# Side-chain replacements in a minibinder against a ribosomal subunit interface protein

The binder covers an exposed β-strand edge near the N terminus of its target, the ribosomal subunit interface protein of Candidatus Yanofskybacteria. The covered surface extends to the following loop, one side of a helix and a charged patch on a neighboring strand.

Target sequence: MKIIISTKNISLDGALEIFVQEKIGGLEKFIGKSSVVEARVEIGLPSKHHRSGMVYRAEVNLKAGGKLLRATCQHEDLRNAIVDVKNELQQQIKKFKEKRGR

Starting binder, 81 residues: QNPTIIIFDGDLIIYINAEEDDDGDYYFAVYFFDKNGNQLGSATIKADPSYELSDLSNDEIQDIVEEAYEEVRDEVLKKLQ

Folding the sequences together gives this model.
């Protein structure tokens, strides 16, 4: 699975890079081996002019089997925003496969 | 380094950052790493100074990576075996 990560108004460290790769890359096993799978991950802060109460945004566009799945989540904790997006996409994949498997 | 774009593609980790040299020329610095974090090669691609890396489409990013890879392909493949 190819994963492209872009950031906005934040810097990633190596541990966070691997965290994203593991969480989003883990979705590949639910999609199937025969599909071309690519993910675009956009994470960061919506604006440079943040005050208190910073809310991180994570968005993933997942291209699989000719279909585009998208999820966007916000959270005060960046890692939790990524997990929430992964969980949402996992649910979308489940629904997509149930529709086809019938 | 604070790369704007990070790509996980098979056995490669690819970093793209926008940089400006001492002469004011703007370029994309592309770094190729293995899964263990060892640098395999790097290349520079001339860029428009007004262009934001985070706004690039996946196709534009792929074009940059392919151009950079052409410069370092033999070195990268040798180190990967």
């Amino acid at each position: 699975m190819k994963i492209i990560i872009s950031t906005k108004n934040i810097s990633l460290d190596g541990a966070l890079e691997i965290f994203v790769q593991e969480k989003i890359g883990g979705l590949e096993k639910f999609i199937g081996k025969s599909s071309v799978v690519e993910a675009r991950v956009e994470i960061g802060l919506p604006s440079k002019h943040h005050r208190s109460g910073m809310v991180y945004r994570a968005e993933v566009n997942l291209k699989a089997g000719g279909k585009l799945l998208r999820a966007t989540c916000q959270h005060e904790d960046l890692r939790n925003a990524i997990v929430d997006v992964k969980n949402e996409l996992q649910q979308q994949i489940k629904k997509f496969k149930e529709k086809r498997g019938r | 380094q604070n790369p704007t774009i990070i790509i996980f593609d098979g056995d490669l980790i690819i970093y793209i950052n926008a940089e400006e040299d001492d002469d004011g020329d703007y370029y994309f610095a592309v770094y190729f790493f293995d899964k263990n974090g060892n640098q395999l090669g790097s290349a520079t691609i001339k860029a428009d100074p007004s262009y934001e890396l985070s706004d690039l489409s996946n196709d534009e990013i792929q074009d940059i990576v392919e151009e950079a890879y052409e410069e370092v392909r033999d070195e990268v493949l040798k180190k990967l075996q």

All structures are computed, and every statement about binding rests on a prediction for the interface, not on a measurement. Each variant is made from the best design so far, called the parent, and compared with it. Replaced residues always belong to the binder.

## 1. Asparagine in place of Leu56

Leu56 lies in a loop and hydrogen-bonds through its backbone to target Arg40. Predicted binding after the replacement is sharply reduced, and the parent is kept. The variant has no reliably modelled position on the target. Asparagine offers the same backbone atoms, so the leucine side chain may be what holds the loop in shape.

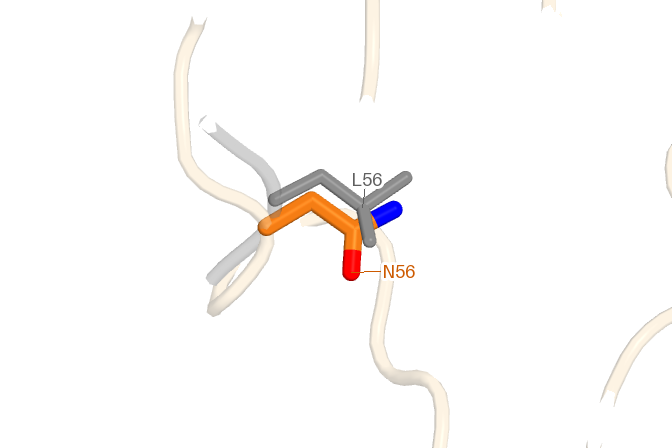
Asparagine (orange) in place of Leu56 (gray), with no target residue, blue in other close-ups, near enough to be drawn. In every panel, a dashed line is a polar contact in that particular model; a bond that most other predictions lack is treated as absent in the text.

## 2. Valine in place of Ile45

Ile45, in the fourth strand, makes no persistent contact with the target. Valine is predicted to be favorable for binding and is carried forward. It also stays clear of the target, so the contacts do not explain the gain.

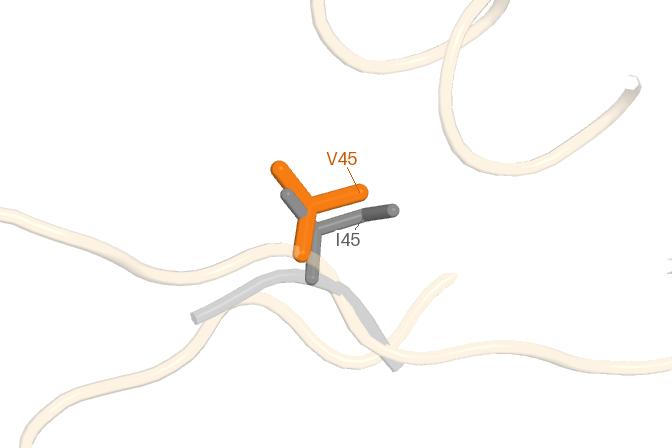
Valine in place of Ile45, with no target residue close enough to show.

## 3. Tryptophan in place of Phe8

Phe8, in the first strand, pairs its backbone with target Ile3 and rests against target Ile5, Glu17 and Gln21. Placed in the parent, tryptophan shifts computed binding very unfavorably and is dropped. It keeps the backbone pairing, hydrogen-bonds to target Glu17 and reaches target Ile18, but loses target Ile5. The larger ring probably fits poorly between the target's strand and helix, despite its new contacts.

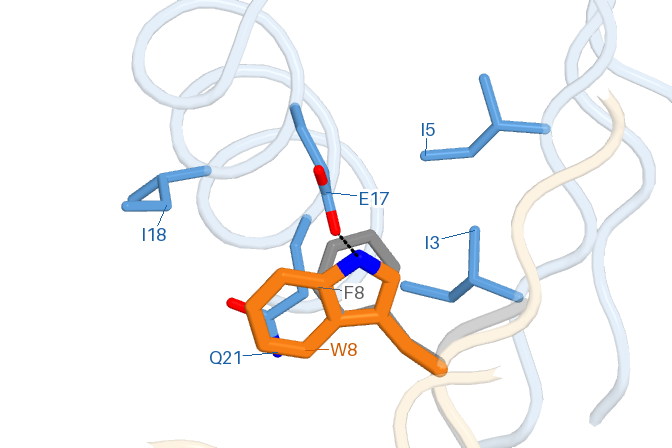
Tryptophan in place of Phe8, with target Ile3, Ile5, Glu17, Ile18 and Gln21.

## 4. Valine in place of Ile13

Ile13 sits in the second strand without a stable target contact. Predicted binding after the replacement is essentially unchanged, and isoleucine stays. Valine is likewise uninvolved in the interface, which may be why the missing methyl group matters little.

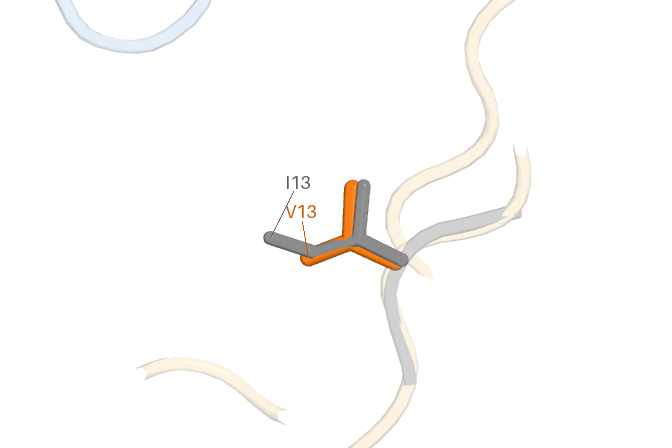
Valine in place of Ile13, with no target residue in drawing range.

## 5. Glutamine in place of Asn58

Asn58, in the binder's helix, touches target Ile4 and Arg40 and hydrogen-bonds to target Glu38 and Arg40. Glutamine is predicted to be strongly unfavorable and is not kept. No dependable bound arrangement emerges. The extra methylene plausibly pushes the amide out of register with its oppositely charged partners.

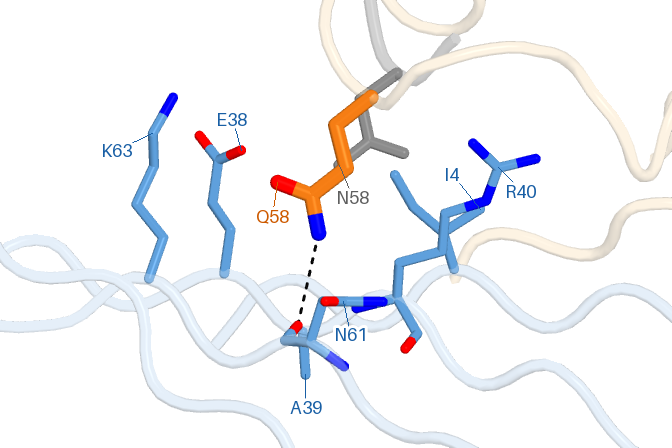
Glutamine in place of Asn58, with target residues including Ile4, Glu38 and Arg40.

## 6. Valine in place of Leu56

The parent's Leu56 meets target Arg40 through a backbone hydrogen bond. Valine shifts modelled binding very unfavorably, so leucine remains. The binder's placement becomes uncertain. Hydrophobicity alone seems insufficient here, and a short, β-branched side chain may distort the loop.

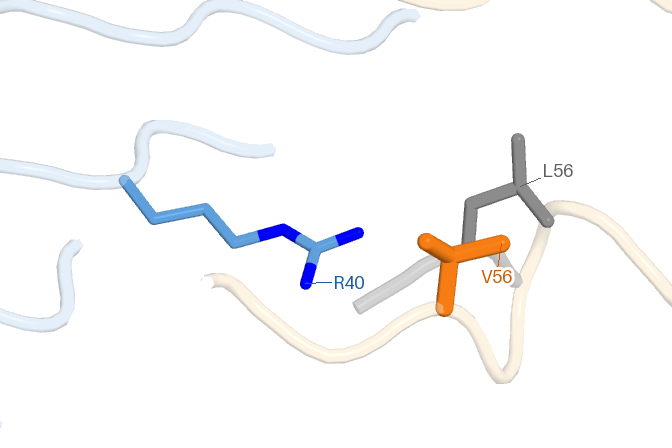
Valine in place of Leu56, beside target Arg40.

## 7. Arginine in place of Phe8 and methionine in place of Ile61

Phe8 lies against target Ile5, Glu17 and Gln21, while helical Ile61 only grazes target Ile4 and Arg40. Predicted binding after both replacements is greatly reduced, and neither is adopted. The complex cannot be modelled with confidence. Losing the flat aromatic ring is a plausible cause, but the methionine may also contribute.

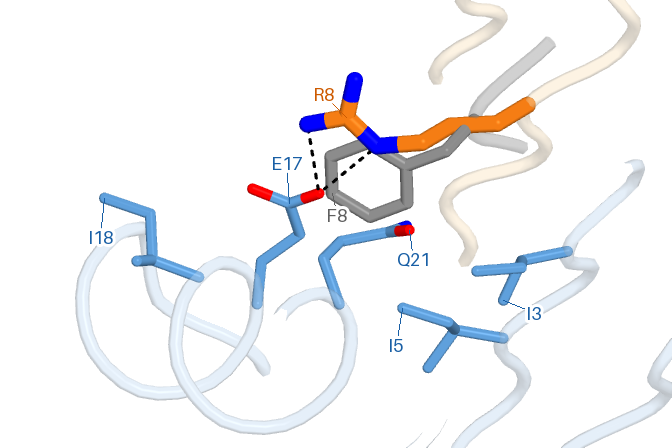
Arginine in place of Phe8, with target Ile3, Ile5, Glu17, Ile18 and Gln21.

## 8. Aspartate in place of Pro3

Pro3, in the N-terminal loop, makes only glancing contact with target Thr7. Aspartate is favorable for predicted binding and joins the parent. It lies against target Lys8 and hydrogen-bonds to the backbone of target Asn9, while binder Thr4 gains a backbone hydrogen bond to target Thr7. Removing proline's ring may let the loop follow the target strand, with the carboxylate complementing the nearby lysine.

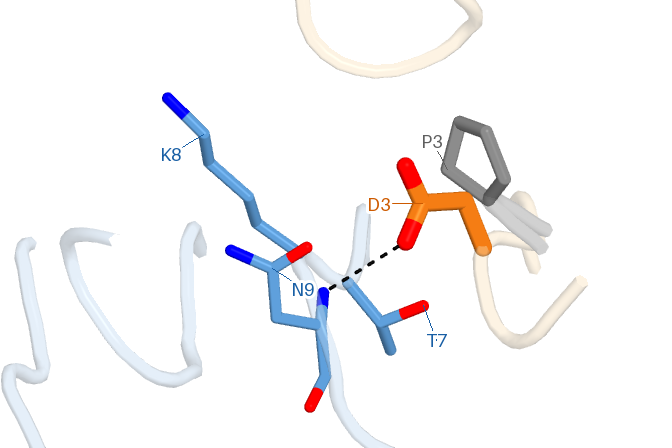
Aspartate in place of Pro3, with target Thr7, Lys8 and Asn9.

## 9. Tyrosine in place of Phe8 and threonine in place of Ser57

Phe8 contacts target Ile3, Ile5, Glu17 and Gln21, and loop residue Ser57 brushes target Arg40. The pair leaves computed binding about where it was and is not carried forward. Tyrosine retains the backbone pairing and most of the packing, and adds a hydrogen bond to target Glu17. Thr57 remains peripheral, and binder Ile6 gains contact with target Leu12. Unlike tryptophan, tyrosine still touches target Ile5, suggesting that a single ring suits this site.

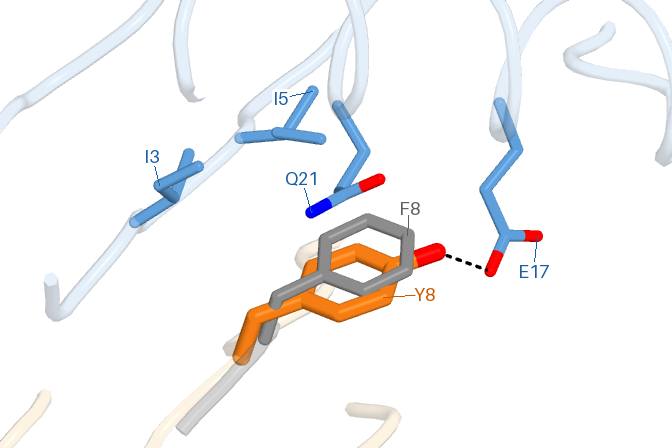
Tyrosine in place of Phe8, with target Ile3, Ile5, Glu17 and Gln21.

## 10. Glutamate in place of Leu77

Leu77, late in the helix, has no lasting target contact. Expected binding after the replacement is about the same, and the parent stands. Binder Ile6 picks up target Leu12, but the glutamate itself seems too remote from the interface to matter.

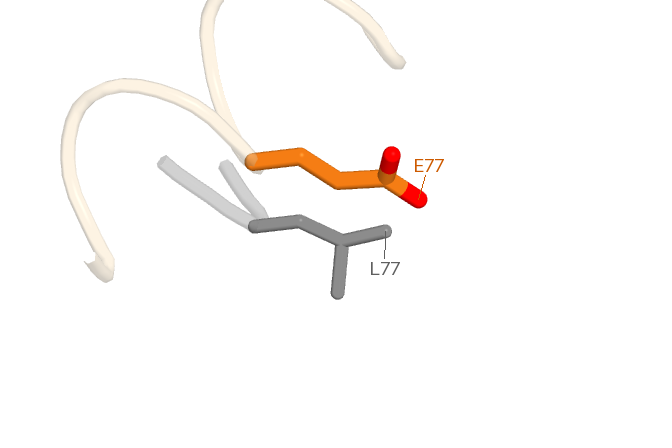
Glutamate in place of Leu77, with no target residue near enough to appear.

## 11. Lysine in place of Ile7

Ile7, in the first strand, packs against target Lys2 and Ile4. Lysine is predicted to be highly unfavorable and is discarded. The variant finds no well-defined docking position. It probably sacrifices nonpolar packing while setting a positive charge beside the target's lysine.

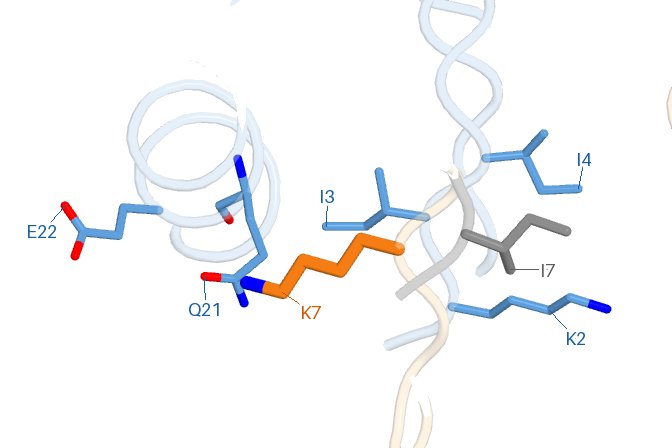
Lysine in place of Ile7, superimposed on the parent's pose, with target residues including Lys2, Ile3 and Ile4.

## 12. Alanine in place of Leu56

Leu56 still contacts the target only through its backbone bond to target Arg40. In the parent, alanine shifts predicted binding unfavorably and is not retained. That bond survives, and binder Ser54 adds another to the same arginine, but binder Asp3 and Thr4 lose their hydrogen bonds to target Asn9 and Thr7, respectively. Trimming the leucine may alter how the whole binder sits.

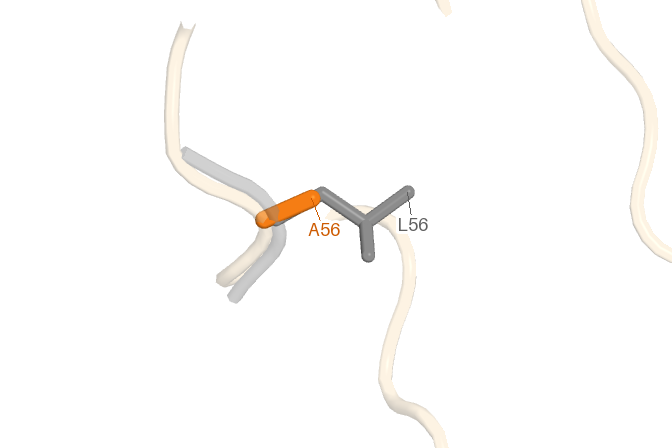
Alanine in place of Leu56, with no target residue close enough to draw.

## 13. Threonine in place of Asn2 and tyrosine in place of Asp9

Loop residue Asn2 touches target Ile10 and hydrogen-bonds to target Ser11, and first-strand Asp9 lies against target Lys2. Modelled binding after the two replacements is reduced, so the parent is kept. Thr2 only skims the target and lacks the hydrogen bond, while Tyr9 still meets the lysine but without a complementary charge. Either loss could be responsible.

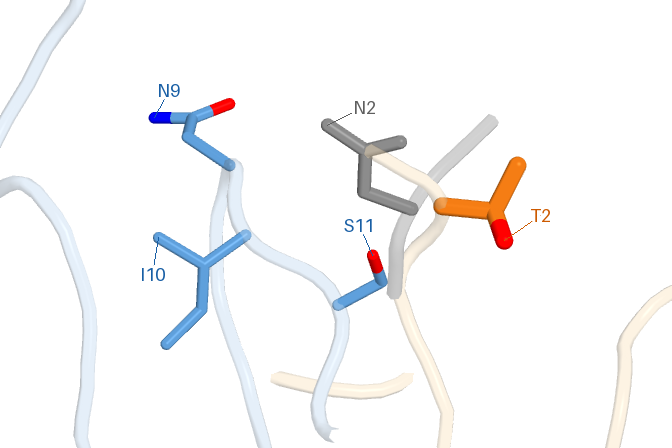
Threonine in place of Asn2, with target Asn9, Ile10 and Ser11.

## 14. Phenylalanine in place of Ile7

Ile7 rests on target Lys2 and Ile4. Phenylalanine is very unfavorable for computed binding, and isoleucine stays. No trustworthy complex is obtained. Together with the lysine result, this suggests a need for a compact, β-branched, nonpolar side chain.

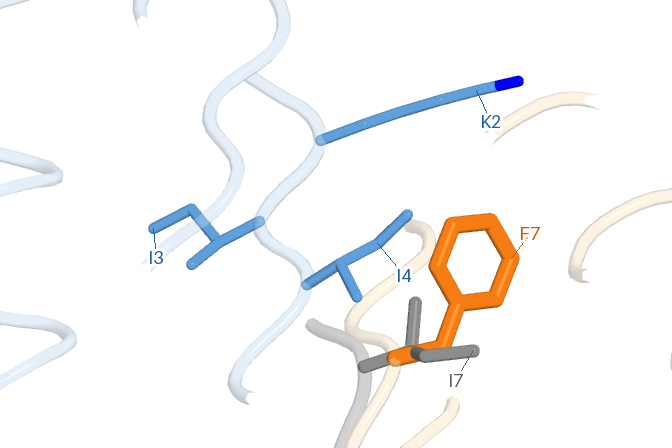
Phenylalanine in place of Ile7, with target Lys2, Ile3 and Ile4.

## 15. Lysine in place of both Phe33 and Pro49

Neither Phe33, in the third strand, nor Pro49, in a loop, contacts the target consistently. The pair shifts predicted binding favorably, and this variant becomes the parent. Both lysines remain outside the interface, although binder Ile6 gains packing against target Ile5. The effect is presumably indirect and cannot be assigned to either replacement.

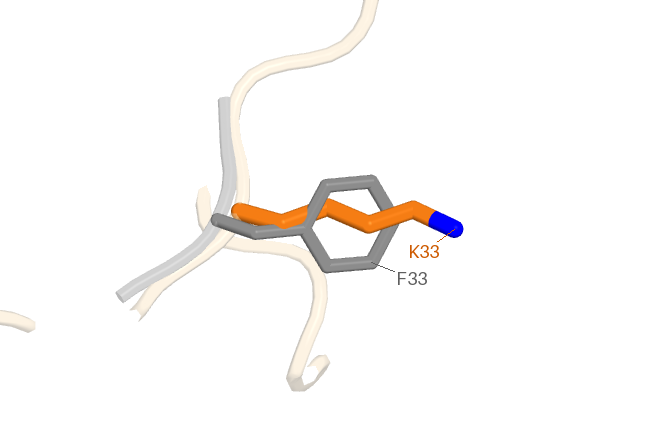
Lysine in place of Phe33, with no target residue within drawing distance.

## 16. Glutamate in place of Ile5

Binder Ile5, in the first strand, leans on target Ser6. Predicted binding after the replacement falls steeply, and the parent is retained. The binding geometry is left unresolved. Glutamate favors β-structure less than isoleucine does and is costly to bury, so it may disrupt the paired strands.

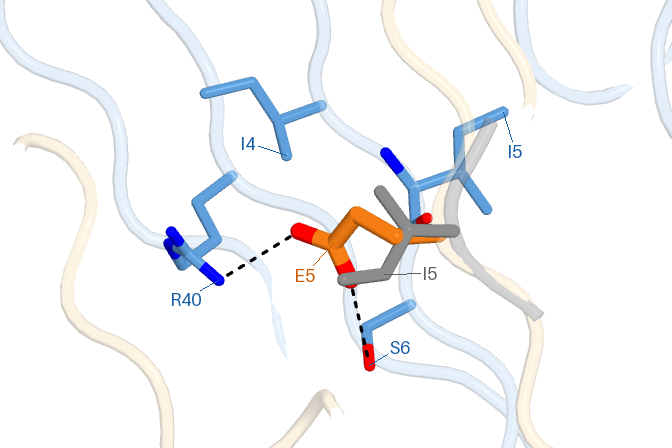
Glutamate in place of binder Ile5, with target Ile4, Ile5, Ser6 and Arg40.

## 17. Valine in place of Ile6 and isoleucine in place of Leu56

First-strand Ile6 pairs its backbone with target Ile5 and packs against that residue and target Glu17, while the Leu56 backbone bonds to target Arg40. The combination is predicted to be unfavorable and is set aside. Both backbone interactions persist, but Val6 packs against target Leu12 instead of target Ile5. Altered strand packing or β-branching in the loop could account for the decline.

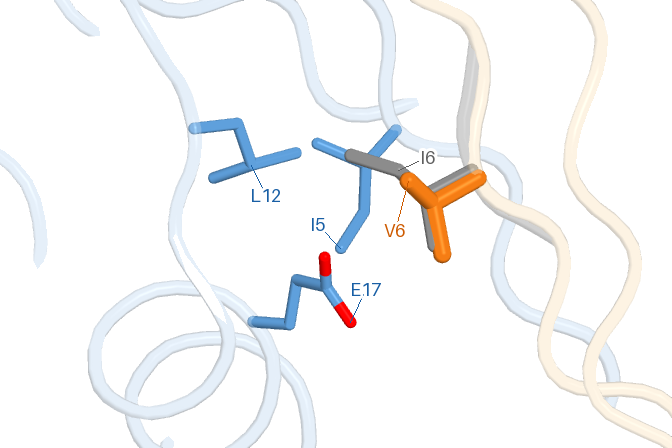
Valine in place of Ile6, with target Ile5, Leu12 and Glu17.

## 18. Aspartate in place of Glu52

Loop residue Glu52 has marginal contact with target Lys8. Aspartate leaves expected binding roughly where it was and is not adopted. It keeps the charge and the same faint contact, which probably explains the tolerance.

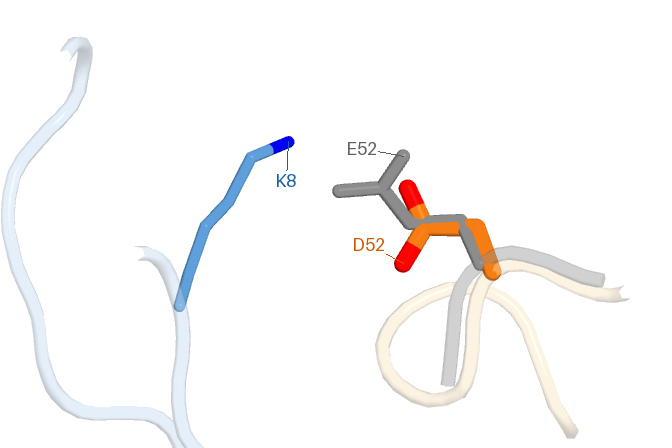
Aspartate in place of Glu52, near target Lys8.

## The final design and what the target favors

The best design is variant 15, with aspartate in place of Pro3, valine in place of Ile45, and lysine in place of Phe33 and Pro49. Its predicted binding is far better than that of the starting binder, and its interface is modelled with confidence.

Final sequence: QNDTIIIFDGDLIIYINAEEDDDGDYYFAVYFKDKNGNQLGSATVKADKSYELSDLSNDEIQDIVEEAYEEVRDEVLKKLQ

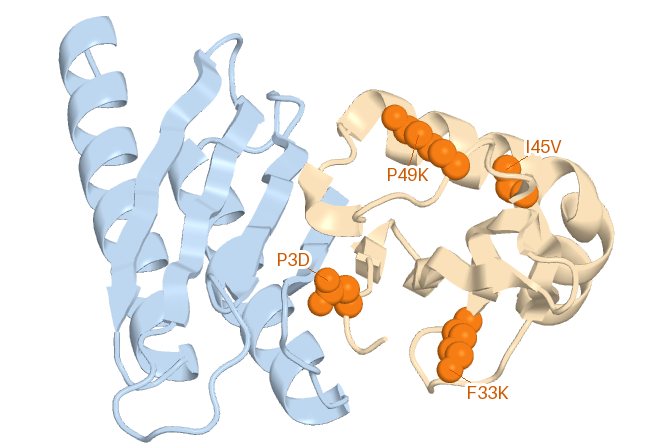
The final complex, with the target pale blue, the binder pale orange and side chains that differ from the start as orange spheres.

The predictions favor a binder that extends the target's sheet, pairing the backbones of binder Thr4, Ile6 and Phe8 with target Thr7, Ile5 and Ile3. Along this strand they favor isoleucine at binder positions 5 and 7, and probably 6, with a single aromatic ring at position 8 facing target Glu17 and Gln21. Aspartate at position 3 extends the interface toward target Lys8 and Asn9. Across the sheet, they favor the short amide of binder Asn58 for target Glu38 and Arg40, and leucine at position 56 over every alternative tried.

The predictions disfavor glutamate at binder position 5, lysine or an aromatic ring at 7, tryptophan and possibly arginine at 8, and a longer amide at 58. Replacements away from the interface can improve computed binding, whereas an added hydrogen bond within it does not by itself ensure a predicted gain.